User: The target is a DinB family protein from Bacillus: MKDRKELLAAQFAACTNVPNWFVPLEQAVKGLNAEQAAWNDVPGANSIWSIVYHLTFWNERYLVRFNGNTPTDQVENNDVTFDVSNVDITEENWNTAVNRLMSSLLDWQDAILQADDAKLDSPVIDGEKGEWWDTIANIAIHTSYHIGQIVDIRKRQGSWNQQ

The starting minibinder is: SPVDLSSEEASRVLRLARRVSRALRDEAAIDQDPETRERLEELADRISNATYEVRRTGKGMEELLRLIFP

Modelled complex:
């Protein structure tokens, strides 16, 4: 059995760019243009772009904490993490959004592989029970959950060209 | 820089670029001045996009180097 940091890093790789039981993010967004990414099925539904923004927000926020820092902006509620209404719908902005999410997942893999057991057993927030090894696993699960939504949205809009 | 860098040299530059971009985003996350946060995020975006272009096309290494070694 490989150690747990190798297991966790493999879960992130499965979410990023290593095909396994589900298509990774790289494949899930491949070939999308900005208009397809911004498409809403019905009023109030999340677009693929809003899901990419949301994943980036949480992946990076936890990575900042894992690197020993405390983010300074306040999170009013989870709904604001899907809000891309102020972003111009352009190919450049869409590509920037995808590149940023991909980088966060790759940086998570690097951070996991550099961690020792003491770090993985440490609390996410000092004095609270949640430990990093378990939180990291949940970040991977959360990413895979939303990749499934991305693929489903593409199927509904007619842009899913499977591998 | 020429597009003719060895594959090993190019890989090292691309890894460095990702580390620089991450450091800028981490700094933005803790900076309380909104204008400074915006500038850091914009530079990180430019580095990430330049890195992607080098990976996709093999071109643009000179621009990437200028961004990470100003």
């Amino acid at each position: 059995m490989k150690d747990r940091k190798e297991l966790l890093a493999a879960q992130f790789a499965a979410c990023t760019n290593v095909p396994n039981w589900f298509v990774p993010l790289e494949q899930a967004v491949k070939g999308l243009n900005a208009e397809q990414a911004a498409w809403n099925d019905v009023p109030g539904a999340n677009s693929i772009w809003s899901i990419v923004y949301h994943l980036t927000f949480w992946n990076e926020r936890y990575l900042v904490r894992f690197n020993g820092n405390t983010p300074t902006d306040q999170v009013e509620n989870n709904d604001v993490t899907f809000d891309v209404s102020n972003v111009d719908i352009t190919e450049e902005n869409w590509n920037t959004a995808v590149n940023r999410l991909m980088s966060s997942l790759l940086d998570w893999q690097d951070a996991i592989l550099q961690a020792d057991d003491a770090k993985l057993d440490s609390p996410v927030i000092d004095g609270e029970k949640g430990e990093w090894w378990d939180t990291i696993a949940n970040i991977a699960i959360h990413t895979s959950y939303h990749i499934g939504q991305i693929v489903d949205i593409r199927k509904r809009q007619g842009s899913w060209n499977q591998q | 820089s020429p597009v003719d860098l060895s594959s090993e040299e190019a890989s090292r530059v691309l890894r460095l670029a990702r580390r620089v971009s991450r450091a800028l985003r981490d700094e933005a996350a803790i900076d309380q001045d909104p204008e400074t946060r915006e500038r850091l995020e914009e530079l990180a975006d430019r580095i990430s996009n330049a890195t992607y272009e080098v990976r996709r096309t093999g071109k643009g290494m000179e621009e990437l180097l200028r961004l990470i070694f100003p």

All structures and outcomes here are computed predictions, not measurements. What does D45L do to the binder?

Advisor: D45, in the binder's second helix, rests against target T96. With leucine there, the design ranks far worse than the start, which remains the template. The binder can no longer be placed reliably, so there are no new contacts to read. A polar side chain may suit this spot better.

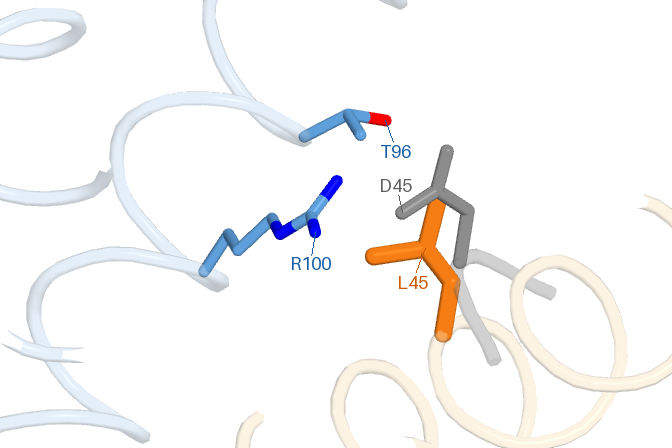
D45L near target T96 and R100, with the old side chain gray, the new one orange and target residues blue. Each close-up shows one of several predicted models, with close polar atoms joined by dashes; the text counts only contacts that most of the models share.

User: What about R22N, in the first helix?

Advisor: R22 lies against target L63 and forms salt bridges with target E60 and D107. Predicted affinity is far lower with asparagine, and no dependable binding arrangement emerges. A short, neutral side chain probably cannot span those acidic residues.

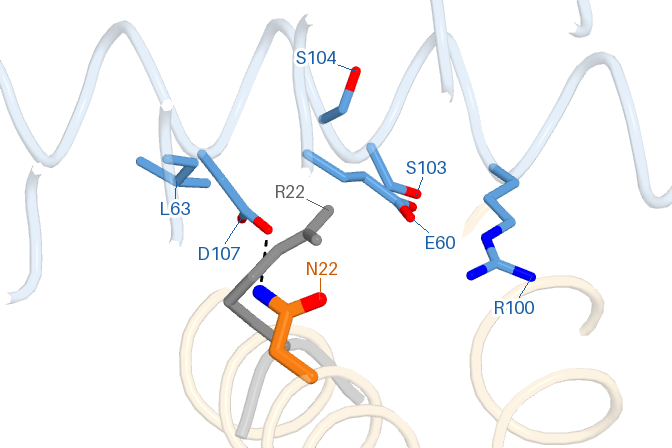
R22N with target E60, L63 and D107.

User: And I30N?

Advisor: I30, near the end of the first helix, leans on target N69. This design ranks worse. Asparagine only grazes target N69, T70 and T72, suggesting that isoleucine's snug fit matters even against a polar loop.

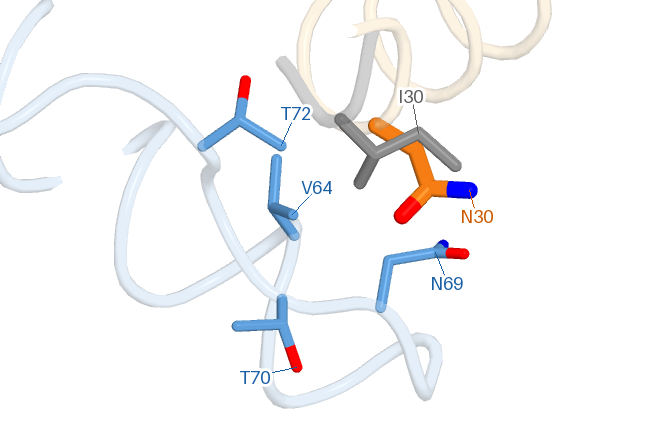
I30N beside target N69, T70 and T72.

User: Does D26E change anything?

Advisor: D26, on the first helix, hydrogen bonds to target N67. Predicted affinity is about the same, and the template stays. Glutamate keeps that bond and rests against N67, which may explain the tolerance. Binder R25 loses its salt bridge to target E60 at no evident net cost.

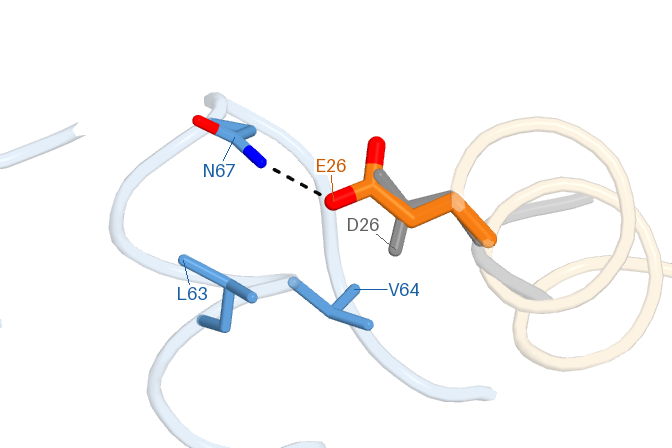
D26E near target L63, V64 and N67.

User: How does A29G fare?

Advisor: A29, on the first helix, touches target V64, while its backbone hydrogen bonds to target T72. Glycine comes out far behind in the prediction. A bond to T72 survives, but the backbone-to-backbone pairing and the V64 contact disappear. Removing the methyl group likely costs both packing and helix stability.

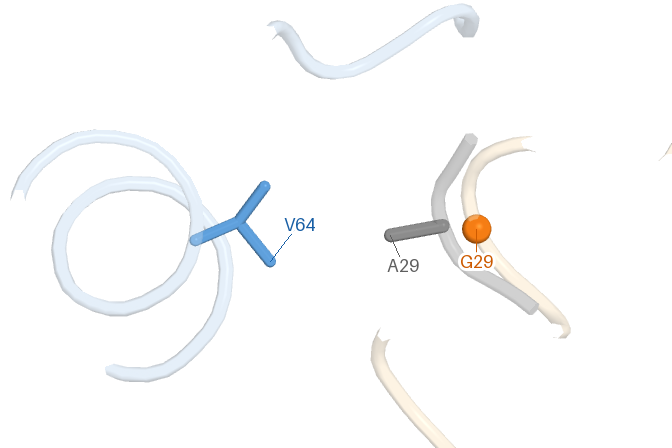
A29G next to target V64.

User: What happens with R25A?

Advisor: R25, also on the first helix, forms a salt bridge with target E60 and lies along target R100 despite their like charges. The alanine design is a far poorer predicted binder, with no reliable placement. Since D26E tolerates losing that bridge, arginine's bulk against R100 may matter too.

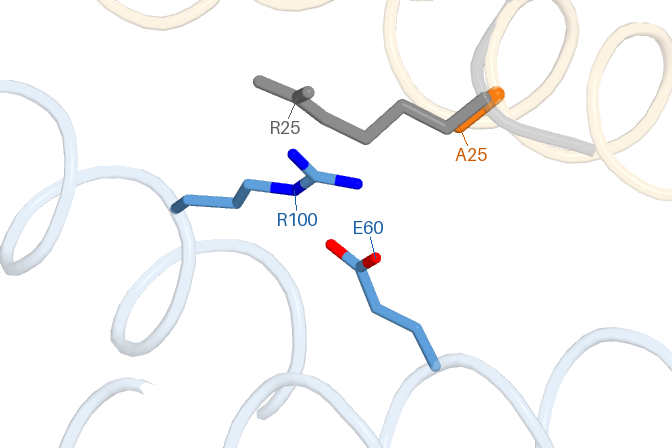
R25A with target E60 and R100.

User: And N49A, on the second helix?

Advisor: N49 sits against target T96 and hydrogen bonds to both it and target N99. Predicted affinity decreases sharply. Alanine hardly reaches T96, binder D45 also loses touch with T96, and R25 loses its bridge. New contacts from binder S48 and Y52 apparently cannot replace the amide's hydrogen bonds.

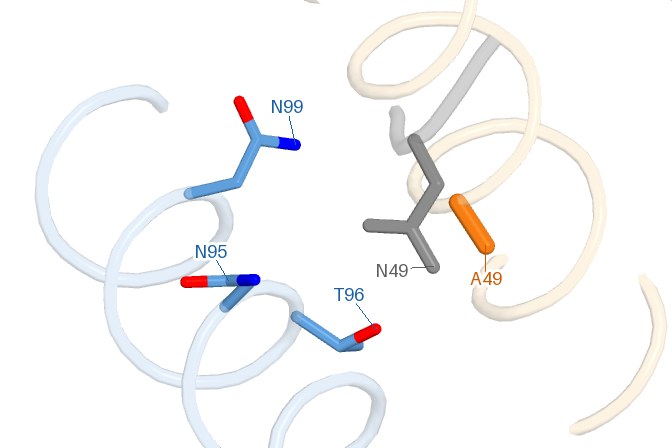
N49A near target N95, T96 and N99.

User: What does A29K do?

Advisor: A29 meets target V64 and bonds to target T72 through its backbone. Lysine ranks about level with the template and is not carried forward. It keeps those contacts and gains a salt bridge to target E60, but binder R25 loses its own, and the new charge sits near target R100. These effects may cancel.

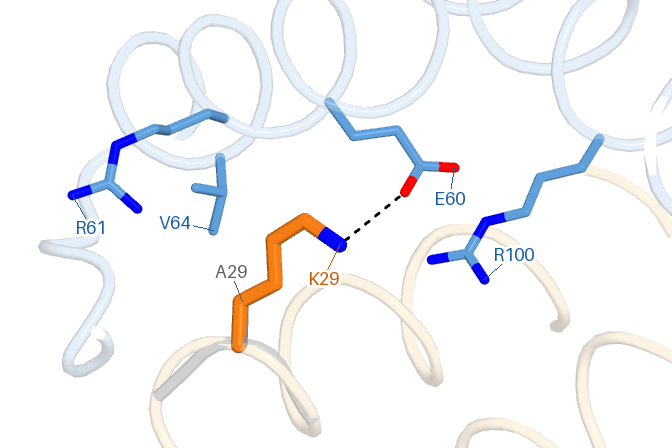
A29K among target E60, R61, V64 and R100.

User: How about D26H?

Advisor: The template's D26 hydrogen bonds to target N67. Histidine makes a poorer predicted binder. It trades that bond for one to target N69 and presses against target V64, while binder R18, R25 and A29 each give up a contact. The ring may disturb the seating of the helix.

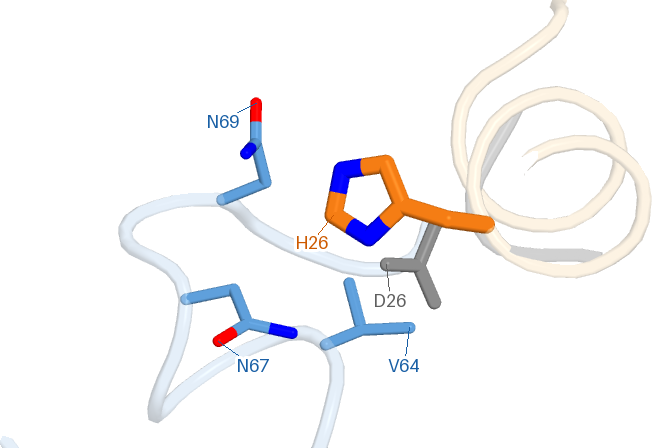
D26H with target V64, N67 and N69.

User: And I30Y?

Advisor: I30 rests on target N69. With tyrosine, the design ranks far worse. The new side chain still lies against N69 and even hydrogen bonds to it, while binder R37 loses its bond to target T72. The ring may fit awkwardly, but the contacts do not explain so large a drop.

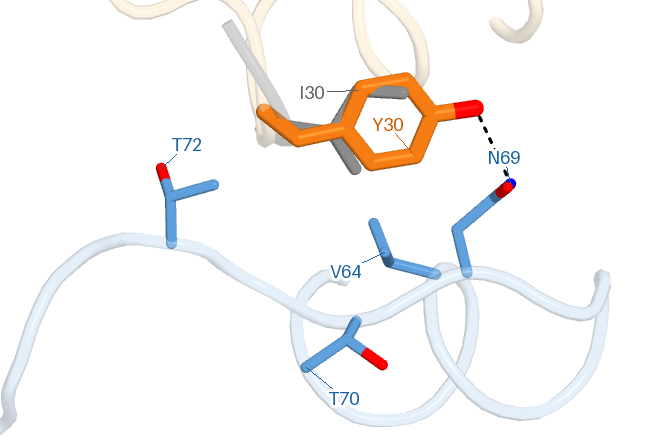
I30Y beside target V64, N69, T70 and T72.

User: What about E41N?

Advisor: E41, on the second helix, forms a salt bridge with target R100. Predicted affinity increases, and this design becomes the template. Asparagine hydrogen bonds to R100 instead. A neutral polar partner seems sufficient, though the contacts leave unclear why it is preferred.

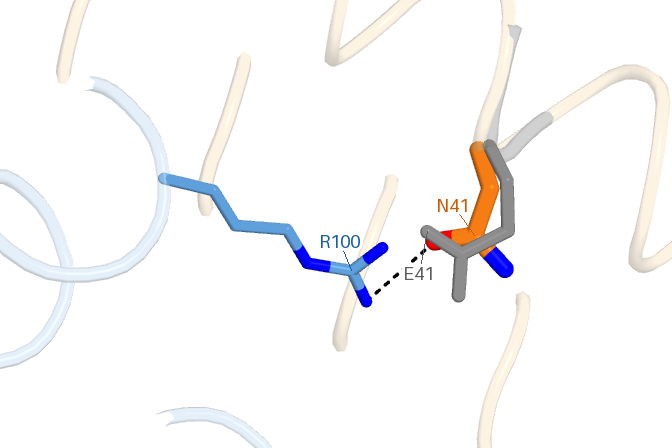
E41N next to target R100.

User: On that template, how does R22H fare?

Advisor: R22 bridges target E60 and D107 and touches target L63. Histidine comes out far behind in the prediction. It keeps the L63 contact and hydrogen bonds to target N67 and D107, but the salt bridges vanish, as does that of binder R25. Together with R22N, this suggests a need for both reach and positive charge.

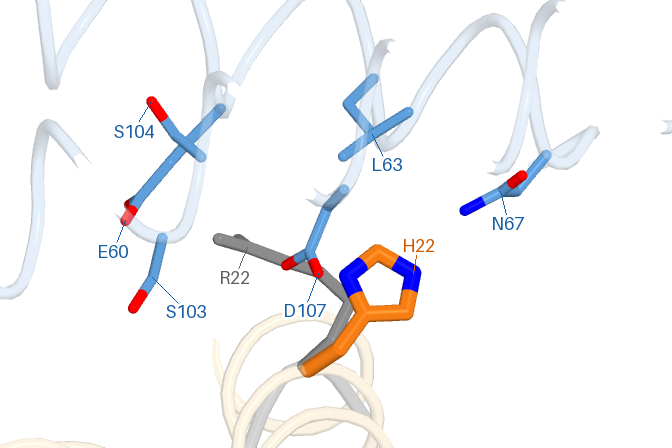
R22H among target E60, L63, N67 and D107.

User: What do R37N and Y52D do together?

Advisor: Both sit on the second helix. R37 hydrogen bonds to target T72 and pairs with target D73, while Y52 lies against target N99. Predicted affinity is much lower, and the binder's position becomes uncertain. Shorter side chains may fail to reach these partners, but neither substitution can be blamed alone.

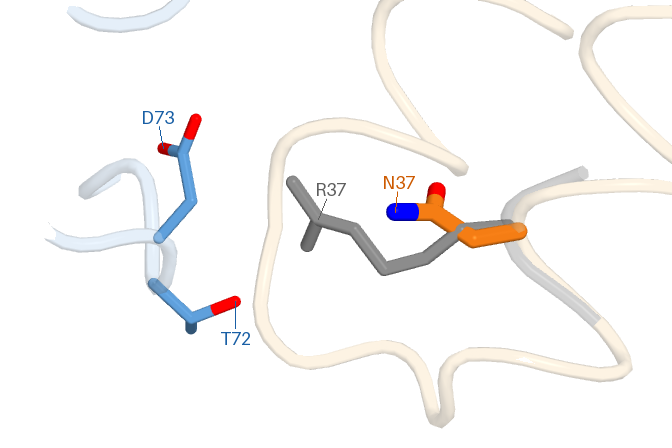
R37N near target T72 and D73, with the variant laid onto the earlier design's pose.

User: And R18W with D26Y?

Advisor: R18, on the first helix, touches target L106 and forms salt bridges with target D107 and D110, while D26 bonds to target N67. The design ranks far worse and yields no trustworthy complex. Lost charge pairing or crowding by the large rings could be responsible, and the substitutions' effects cannot be separated.

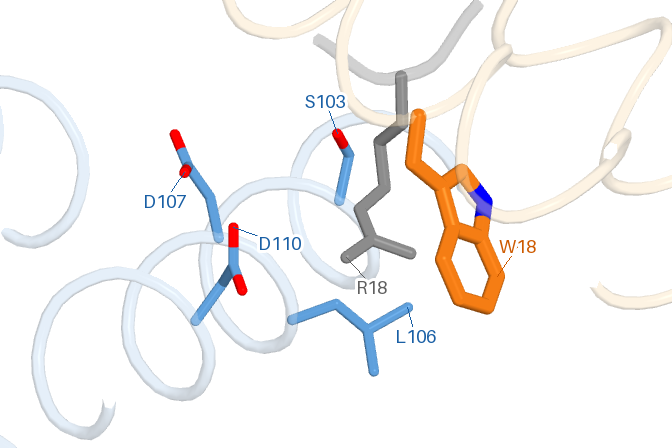
R18W with target S103, L106, D107 and D110.

User: What about D26T with S48I?

Advisor: D26 bonds to target N67, and S48, on the second helix, only brushes target N99. This design comes out ahead in the prediction and becomes the template. T26 gives up the bond and just skims target N69, while I48 settles against target S103. Binder R18 and R22 gain contacts with target S103 and S104, respectively. Closer packing along that target helix is a plausible reason, though neither substitution can take the credit alone.

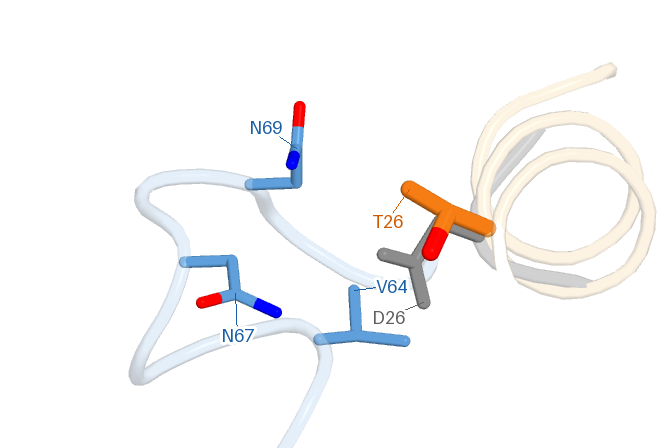
D26T near target V64, N67 and N69.

User: What does I30N do on this template?

Advisor: I30 still leans on target N69. Predicted affinity decreases steeply, a larger setback than this substitution causes in the starting design. The binder shifts, leaving N30 in faint contact with target T72. Binder I48 gains a contact with target N99, but R22 loses packing against target S104 and D107, and R25 loses its bridge. Isoleucine probably helps hold the first helix in position.

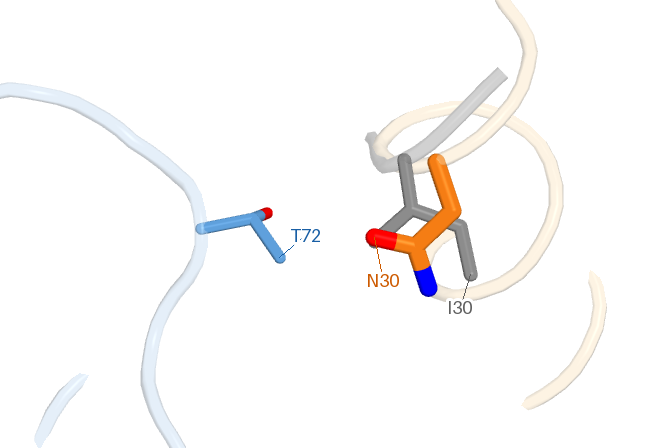
I30N near target T72, with the old binder laid onto the new pose.

User: Which design is best overall, and what does this target want from a binder?

Advisor: The best carries D26T, E41N and S48I, ranks far better than the start and has a confidently predicted interface. Its sequence is: SPVDLSSEEASRVLRLARRVSRALRTEAAIDQDPETRERLNELADRIINATYEVRRTGKGMEELLRLIFP

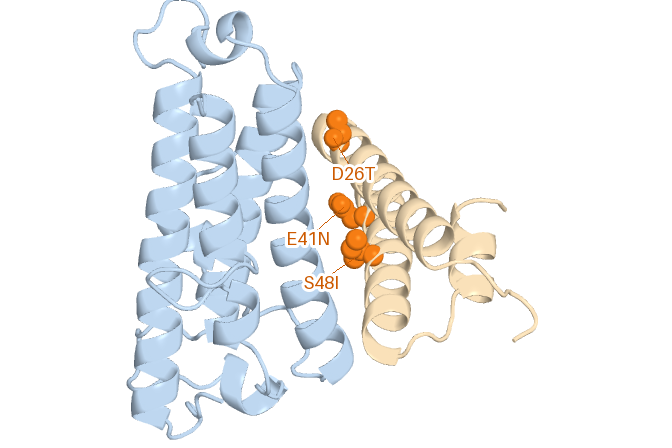
The whole final complex, with the target pale blue, the binder pale orange and the D26T, E41N and S48I side chains as orange spheres.

The predictions favor long, positive side chains on the binder's first helix: R22 and R25 facing target E60, and R22 and R18 facing target D107, although R18 is never changed alone. Beside the target loop, they favor isoleucine at binder position 30, and alanine or lysine at 29, preserving contact with target V64 and backbone pairing with target T72.

On the second helix, they favor polar N41, D45 and N49, with the last hydrogen bonding to target T96 and N99. Binder I48 is favored in combination with T26, and the evidence for keeping R37 and Y52 is likewise joint.

They weigh against shortening the interface arginines, and against histidine at 26, glycine at 29, asparagine or tyrosine at 30, leucine at 45 and alanine at 49.